# A minibinder against a Polaribacter acetyltransferase

The target, a GNAT domain-containing acetyltransferase from Polaribacter: MIVKAVISDAEKLSEIAMQSKAVWGYSNDGLETWREDLTITPKIFDENYICKYVLDSKIVGFYVLNNSNLDVYILEFLFIDPNYIEKGIGHELLLNAIAISKKAKRLQVLSDPNAEAFYTKYGFKVIDNIKSSIPGRLLPKMELQLR

The starting binder: QNYFEDFDIQNATDEDREKLIELLAEFADELSEEEVEDLEEIFEELSTQALFAVFLPSAEEGGGDKEGYVRAFRKIIEIFKNN

In silico complex, binder last:
């Protein structure tokens, strides 16, 4: 079940984001570099629309959607608990984000390179490549036309 | 039907959209009158690319047969009616 997240969820959402990144075998130093970027803060709650996926009374996934620009919404994060992958949770979270974005013209995502294929499956196309915090690593910026 | 197999959502056309609308009409007797009205309203709000983005992956997860398509239509209603 997908419901709006509340600020008391922030620590659990941050744990899911870090656990999801840890699956890729990054070093401890690499994971600590990302910890600040992956921490869900009160400011993020103030500035974004955040939904969580609840299964068996547990938060198993979430997304963060920026709707500050009326024409262009940005999916800032979409993370799934690694123990719950391949259960259609990413599909349901993305459909919910698209539905929330329906009044916008475009939905954008700054994708992890490992997630590019997931978004491509839904018709998102790469429109730019953005420098990441890791030197030499580019992140595909992807877009779906909504209206 | 194989029309949507390996479908390129990024390059979907108005003709492809018409085929999706025909599919909804074909399965309308499996859906309630309210469900059909909800789907028509949702379809009016979205671009062709967005329509296929929400429909096609849902239909593939449902098995890609008639029952899977009907489940995909109902899933779309559920998600969009909450928003």
């Amino acid at each position: 079940m997908i419901v709006k997240a509340v600020i008391s969820d922030a620590e659990k959402l941050s744990e899911i984001a870090m656990q999801s990144k840890a699956v890729w075998g990054y070093s401890n130093d690499g994971l600590e570099t990302w910890r600040e970027d992956l921490t869900i803060t009160p400011k993020i709650f103030d500035e974004n629309y955040i939904c969580k996926y609840v299964l068996d009374s547990k938060i198993v996934g979430f997304y963060v959607l920026n709707n500050s620009n009326l024409d262009v919404y940005i999916l800032e994060f979409l993370f799934i608990d690694p123990n719950y992958i391949e259960k259609g949770i990413g599909h349901e979270l993305l459909l919910n984000a698209i539905a929330i974005s329906k009044k916008a013209k475009r939905l954008q995502v700054l994708s992890d390179p490992n997630a590019e294929a997931f978004y491509t499956k839904y018709g998102f196309k790469v429109i730019d490549n953005i420098k990441s915090s890791i030197p030499g690593r580019l992140l595909p910026k992807m877009e779906l036309q909504l209206r | 039907q194989n029309y949507f197999e390996d479908f390129d959502i990024q390059n979907a056309t108005d003709e492809d959209r018409e085929k999706l609308i025909e599919l909804l009409a074909e399965f309308a007797d499996e859906l309630s009158e309210e469900e059909v009205e909800d789907l028509e309203e949702i379809f009016e709000e979205l671009s062709t690319q967005a329509l296929f983005a929400v429909f096609l992956p849902s239909a593939e997860e449902g098995g890609g047969d008639k029952e899977g398509y009907v489940r995909a239509f109902r899933k779309i209603i559920e998600i969009f009616k909450n928003n």

The site combined a largely nonpolar target surface (Leu95, Ile98, Ala99, Tyr122, Leu144, Leu146) with exposed backbone at Phe124, Gln145 and Leu146, bordered by basic side chains. Below, residues numbered up to 83 are the binder's, and higher numbers are the target's. All structures and changes in binding came from computation, not measurement. Each round mutated the parent sequence, the best design up to that point.

## The loop at Gly123 and the helical face

Round 1 tried Ile9Leu+Gln10Glu+Ala50Val. Ile9 had rested on Tyr122 and Gly123, Gln10 had hydrogen-bonded to the Phe124 backbone, and Ala50 had touched Leu146. The combination was predicted to be very harmful. Glu10 lacked that bond, and although Val50 reached Ile98 and Leu144, binder residues 53, 54 and 57 lost contacts, suggesting that extra bulk displaced their helix.

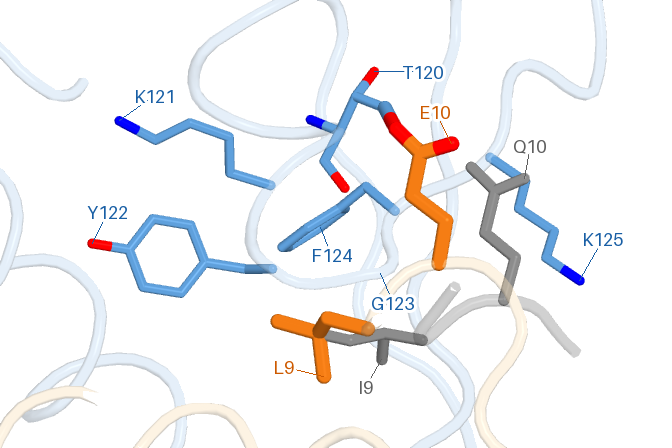
Gln10Glu and Ile9Leu beside target residues Thr120 to Lys125, with old side chains gray, new ones orange and the target blue. Only one of the repeated predictions is pictured each time, with dashes for its possible hydrogen bonds; the text counts only contacts that most of the models share.

Round 2 brought Gln10Asn+Ser58Ile+Glu61His. Gln10 had bonded to Phe124 and Ser58 to His91, which Glu61 only grazed. The calculation strongly disfavored the variant. Asn10 kept just a backbone bond to Lys125, Ile58 traded its hydrogen bond for contact with Leu95, and His61 made no lasting contact. The lost polar pairings may have contributed.

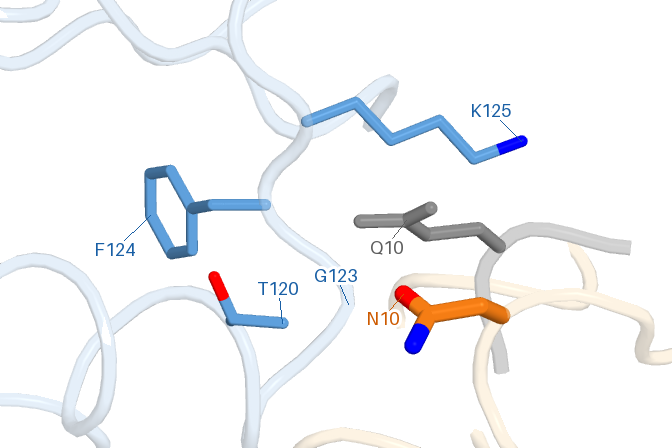
Gln10Asn near Gly123, Phe124 and Lys125.

Round 3 made a single mutation, Ile79Val, in a helical residue lying against Leu95. It was predicted to bind more tightly and became the parent sequence. Val79 settled on Ile98 and Ala99, while Lys75 took up contact with Leu95. Despite some contacts lost nearby, the shorter side chain probably let the helix sit more comfortably.

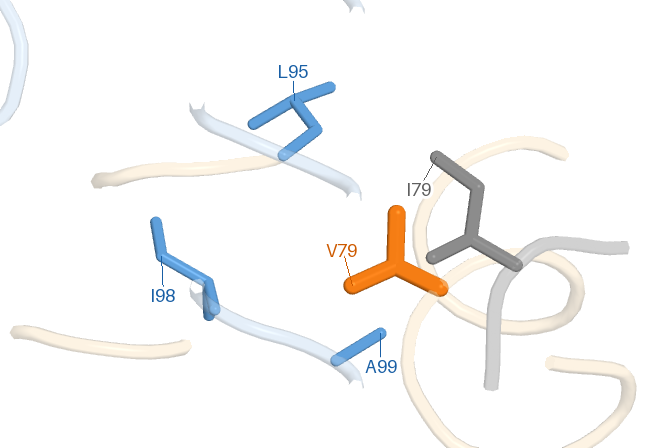
Ile79Val by Leu95, Ile98 and Ala99, with the old binder superimposed on the new pose.

## Around Leu146 and Arg147

In round 4, Leu46Val+Ser58Thr+Lys81Val altered one residue touching Arg147 and two at the fringe, near His91 and Lys102. The set was predicted to be harmless but no improvement, and was not kept. Val46 barely reached Leu146, Thr58 stayed marginal, and Val81 made a backbone bond to Lys102, so small losses and gains may have cancelled.

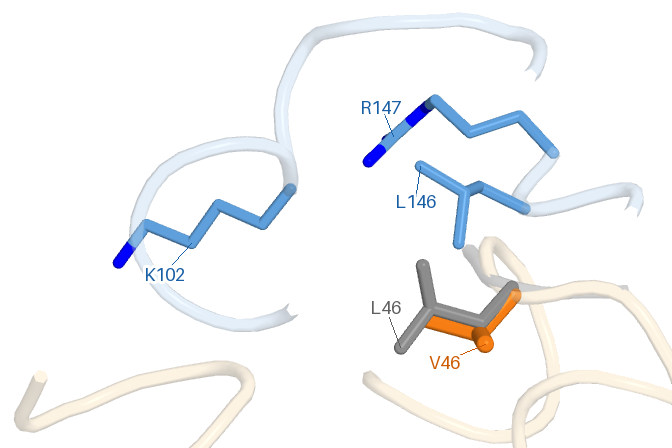
Leu46Val near Lys102, Leu146 and Arg147.

Round 5 introduced Glu45Tyr+Ser47Tyr+Ala50Trp. Glu45 had brushed Arg147, Ser47 had bonded to the Gln145 and Leu146 backbone, and Ala50 had lain against Leu146. The variant underperformed badly in silico, with no reliable binding arrangement. Aromatic rings plausibly could not fit where small residues had approached so closely.

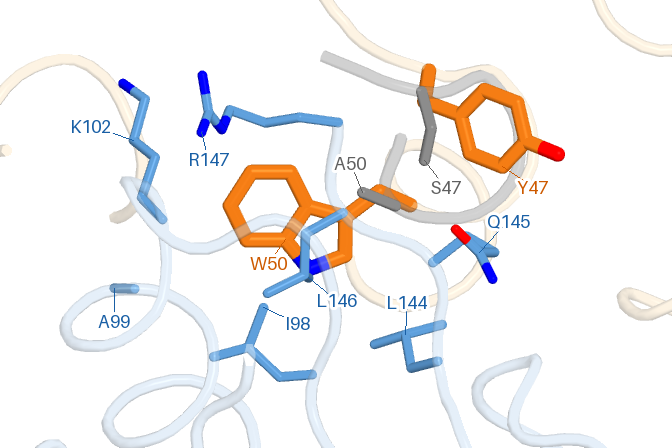
Ser47Tyr and Ala50Trp amid Ile98, Lys102 and Leu144 to Arg147.

Round 6 combined Gln10Met+Leu46Phe+Val79Trp, replacing the partners of Phe124, of Arg147, and of Ile98 and Ala99, respectively. This was expected to hurt severely, and the complex could not be modelled with confidence. Tryptophan at a position where shrinking had helped was a reasonable suspect, though untested alone.

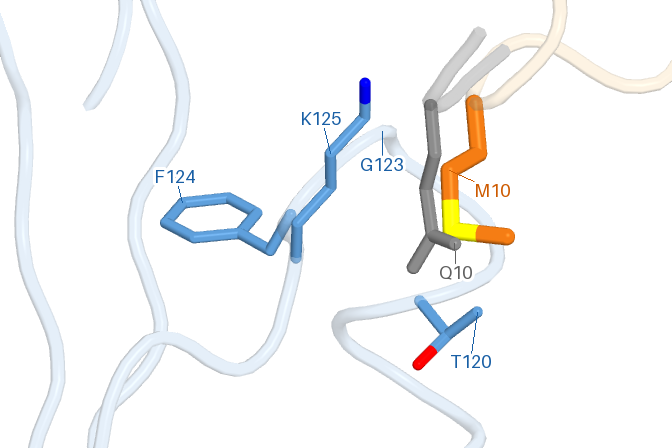
Gln10Met beside Thr120, Phe124 and Lys125.

Round 7 tested Asp6Asn+Leu46Tyr+Ser58Thr. Asp6 had no stable contact, Leu46 leaned on Arg147, and Ser58 skimmed His91 and Leu95. The calculation favored the set, and all three were carried forward. Tyr46 packed against Lys102 and Arg147 and hydrogen-bonded to both, while the other two gained no contacts. Aromatic rings pair well with long cationic side chains, making Tyr46 the likeliest contributor, although it was not isolated.

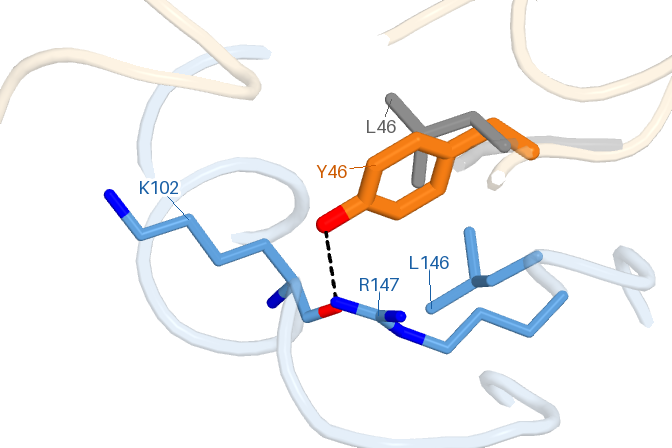
Leu46Tyr with Lys102, Leu146 and Arg147.

## The periphery and the backbone contacts

Round 8 applied Glu37Lys+Glu60Lys+Gly64Leu. Of the original residues, only Glu60 even grazed the target, at Lys121. The trio was predicted to be helpful and joined the parent sequence. None of the new residues touched the target steadily, so their own contacts did not explain the gain. Elsewhere, Ile9 reached Lys121, Glu45 packed on Arg147, and Ala50 formed a backbone bond with Gln145.

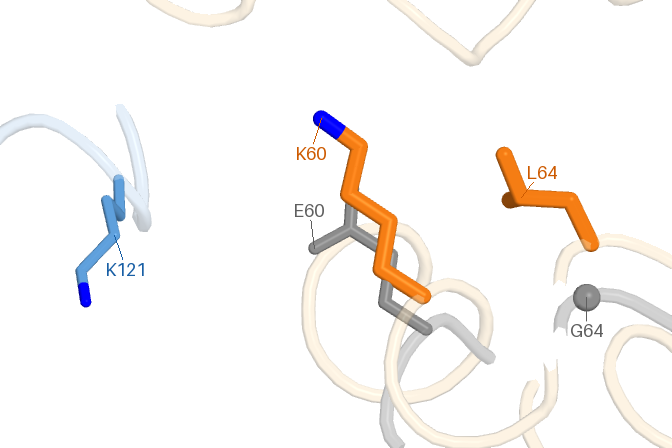
Glu60Lys and Gly64Leu, shown with Lys121.

Round 9 tried Ser47Thr+Glu61Gln+Phe80Arg. Ser47 had gripped the Gln145 and Leu146 backbone, Glu61 had brushed His91, and Phe80 had covered Ile98. Binding was predicted to be far weaker, and no dependable pose emerged. Branching at position 47 or a charge against nonpolar Ile98 could have been responsible.

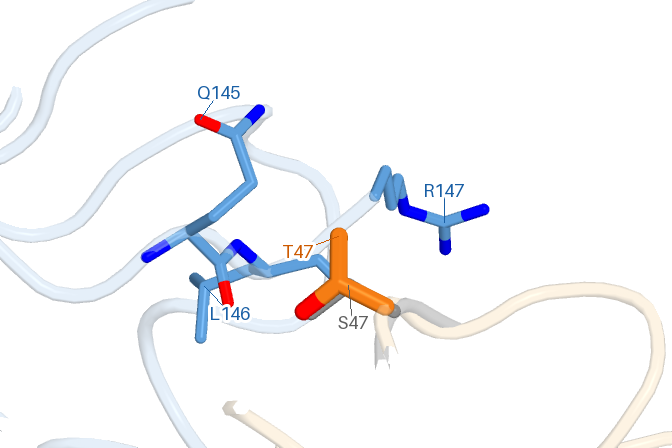
Ser47Thr by Gln145 to Arg147, with the variant overlaid on the earlier design's pose.

Round 10 tested Gln10Val alone, at a residue then touching Thr120, Gly123 and Lys125 and bonding to Phe124 and Lys125. It was predicted to be neutral, and glutamine stayed. Val10 retained only packing on Gly123 and Lys125. The hydrogen bonds were thus apparently dispensable, which cautioned against blaming earlier setbacks on their loss alone.

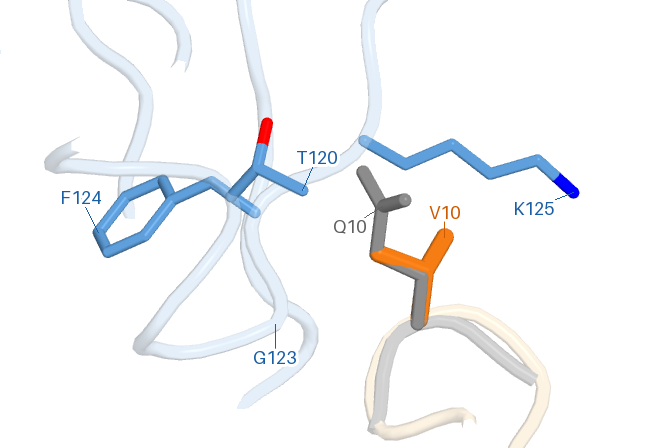
Gln10Val against Gly123 and Lys125.

Round 11 joined Gln10Asp+Tyr46Phe+Thr58Asn. Gln10 had lain along Gly123 to Lys125, Tyr46 had bridged Lys102 and Arg147, and Thr58 had skimmed His91. The variant underperformed in silico. Asp10 kept only a backbone bond to Lys125, Phe46 packed without hydrogen bonds, and Asn58 bonded to His91. Lost packing at position 10 was one possible cause.

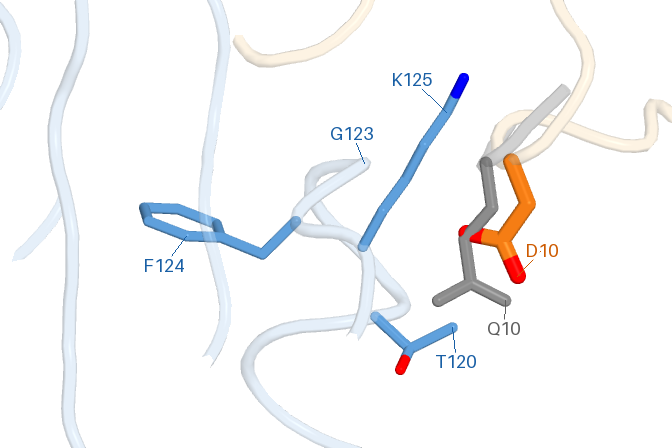
Gln10Asp near Thr120, Phe124 and Lys125.

In round 12, Gln10Glu+Glu45Lys+Ala53Ile changed the partner of Phe124, a salt bridge to Arg147, and a small residue on Tyr122 and Leu144. The calculation disfavored this heavily. Glu10 lost the Phe124 bond, Lys45 scarcely touched Arg147, and Tyr46 lost its bond to that arginine. Ile53 additionally reached Ile98. Charge reversal and crowding were both plausible costs.

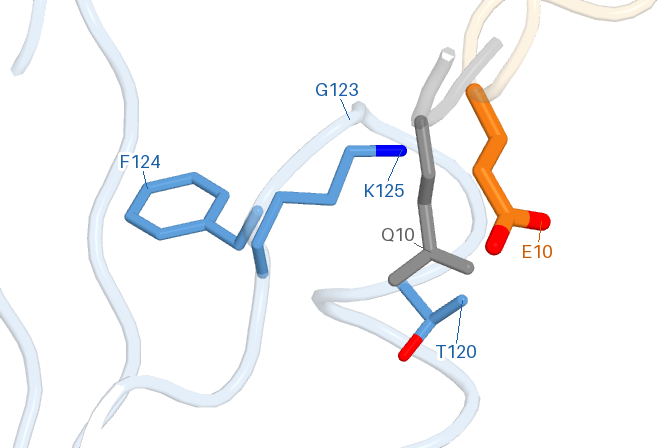
Gln10Glu alongside Thr120, Phe124 and Lys125.

## Between Lys102 and Tyr122

Round 13 brought Ala50His+Pro57Asp+Asn83Tyr. Ala50 had contacted Gln145 and Leu146, Pro57 had rested on Tyr122, and Asn83 had met Ala99 and Lys102. The set was predicted to be highly harmful. His50 reached Ile98, Ser101 and Lys102, Asp57 formed a salt bridge with Lys121, and Tyr83 bonded to Asn96. However, the binder shifted and its loop at 9 and 10 lost contacts, perhaps because histidine acted as a wedge.

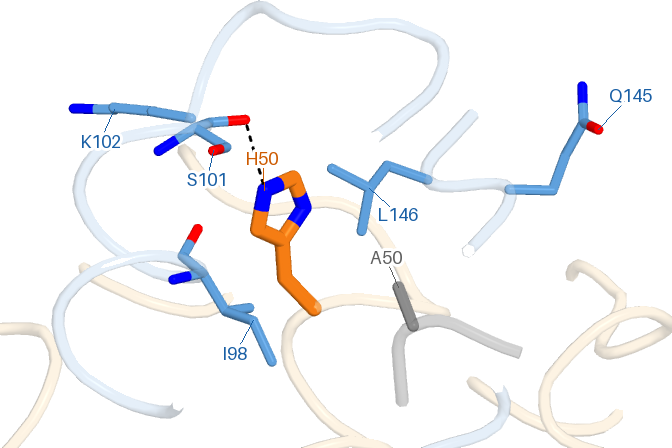
Ala50His among Ile98, Ser101, Lys102 and Leu146.

Round 14 isolated Tyr46Phe, removing the hydroxyl from the residue bonded to Lys102 and Arg147. The calculation was essentially indifferent, and tyrosine remained. Phe46 lost both hydrogen bonds but kept both packing contacts, suggesting that the ring mattered more than the hydroxyl.

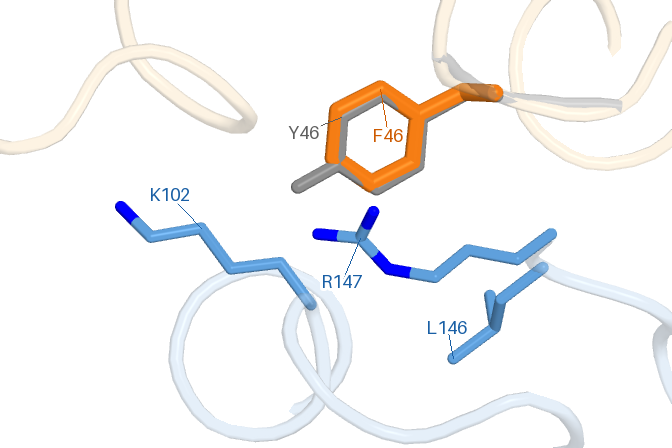
Tyr46Phe beside Lys102 and Arg147.

Round 15 tried Ala50Ser+Pro57Leu+Asn83Asp, at residues touching Leu146, Tyr122 and Ala99, respectively. The variant was predicted to bind much more weakly. Ser50 bonded to the Leu146 backbone and Leu57 spread over His91, Leu94, Leu95 and Tyr122, but Asp83 disengaged and Gln10 left Gly123 and Lys125. The larger residue at 57 may have disturbed the neighboring loop's fit.

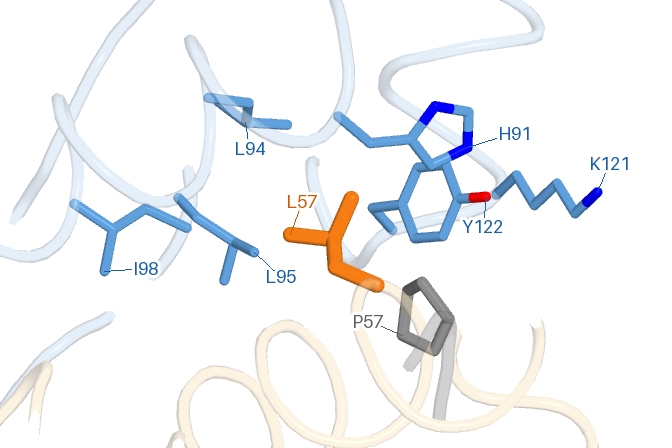
Pro57Leu amid His91, Leu94, Leu95 and Tyr122.

## The surface around Lys125

Round 16 made Ser47Ala+Gln49Lys+Asn83Ser. Ser47 had bonded to the Gln145 and Leu146 backbone, Gln49 had grazed Leu144 and Gln145, and Asn83 had touched Ala99 and Lys102. These mutations were expected to hurt. Ala47 kept its backbone bond but lost the hydroxyl's bonds, Ser83 held only Lys102, and Lys49 sat near Lys125, where like charges probably repelled.

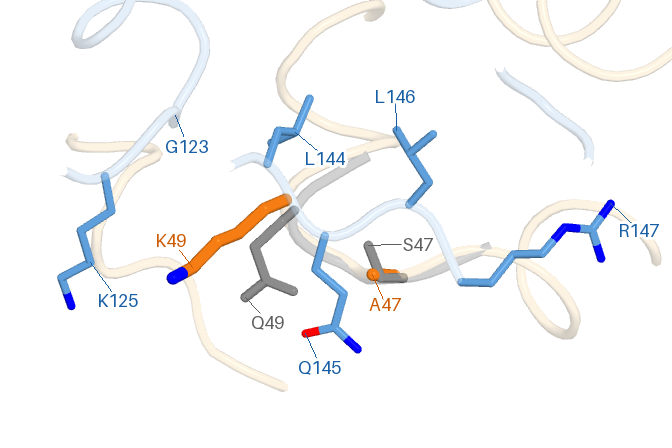
Ser47Ala and Gln49Lys near Lys125 and Leu144 to Arg147.

Round 17 combined Gln10Glu+Tyr46Thr+Lys75Tyr. Gln10 had bonded to Phe124 and Lys125, Tyr46 had spanned Lys102 and Arg147, and Lys75 had lain on Leu95. The variant underperformed drastically in silico and yielded no trustworthy pose. With three contact points altered together, no single cause could be assigned.

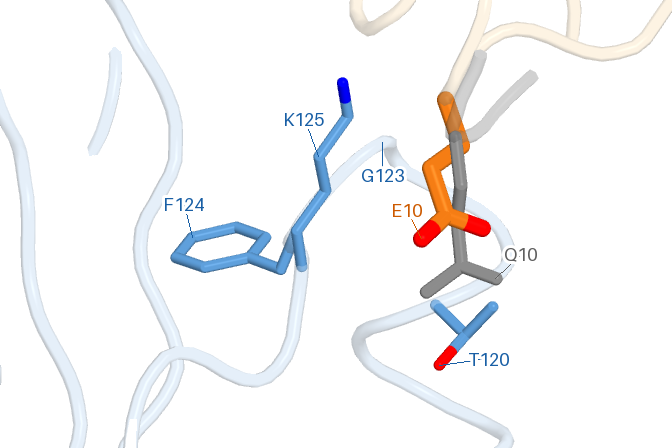
Gln10Glu with Thr120, Gly123, Phe124 and Lys125.

## The whole interface

The best design arose in round 8 and carried Asp6Asn+Glu37Lys+Leu46Tyr+Ser58Thr+Glu60Lys+Gly64Leu+Ile79Val. It was predicted to bind far more tightly than the starting binder, through a confidently modelled interface.

Its sequence: QNYFENFDIQNATDEDREKLIELLAEFADELSEEEVKDLEEIFEEYSTQALFAVFLPTAKEGGLDKEGYVRAFRKIIEVFKNN

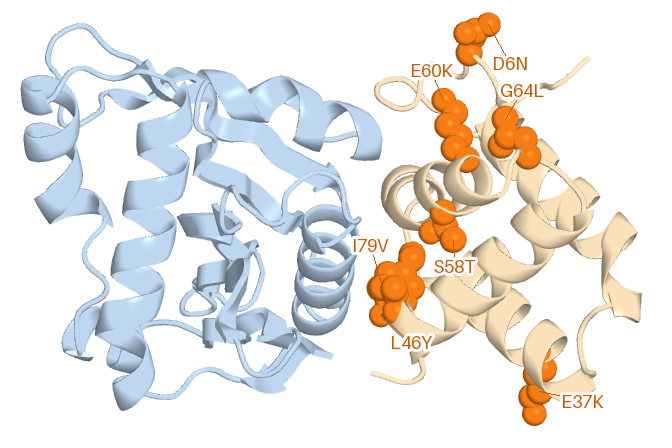
The final complex, with the target pale blue, the binder pale orange and side chains differing from the start as orange spheres.

The predictions favored compact binder residues on the nonpolar surface: Val79 on Ile98 and Ala99, Ala50 on Leu146, Ala53 on Tyr122 and Leu144, and Pro57 on Tyr122, supported by Val54, Lys75 and Phe80. At the edge, they favored Ser47 against the Gln145 and Leu146 backbone, an aromatic ring at 46 against Lys102 and Arg147, and acidic Glu45 beside Arg147. Ile9 covered Lys121 to Gly123, and position 10 accepted either glutamine or valine.

Disfavored variants carried bulkier residues at 47, 50, 53, 57 or 79, acids at 10, or positive charges at 45, 49 or 80. These warnings all came from combined mutations and remained provisional individually. Across the rounds, the calculation tended to favor preserving the close fit of the whole interface over adding contacts at any one position.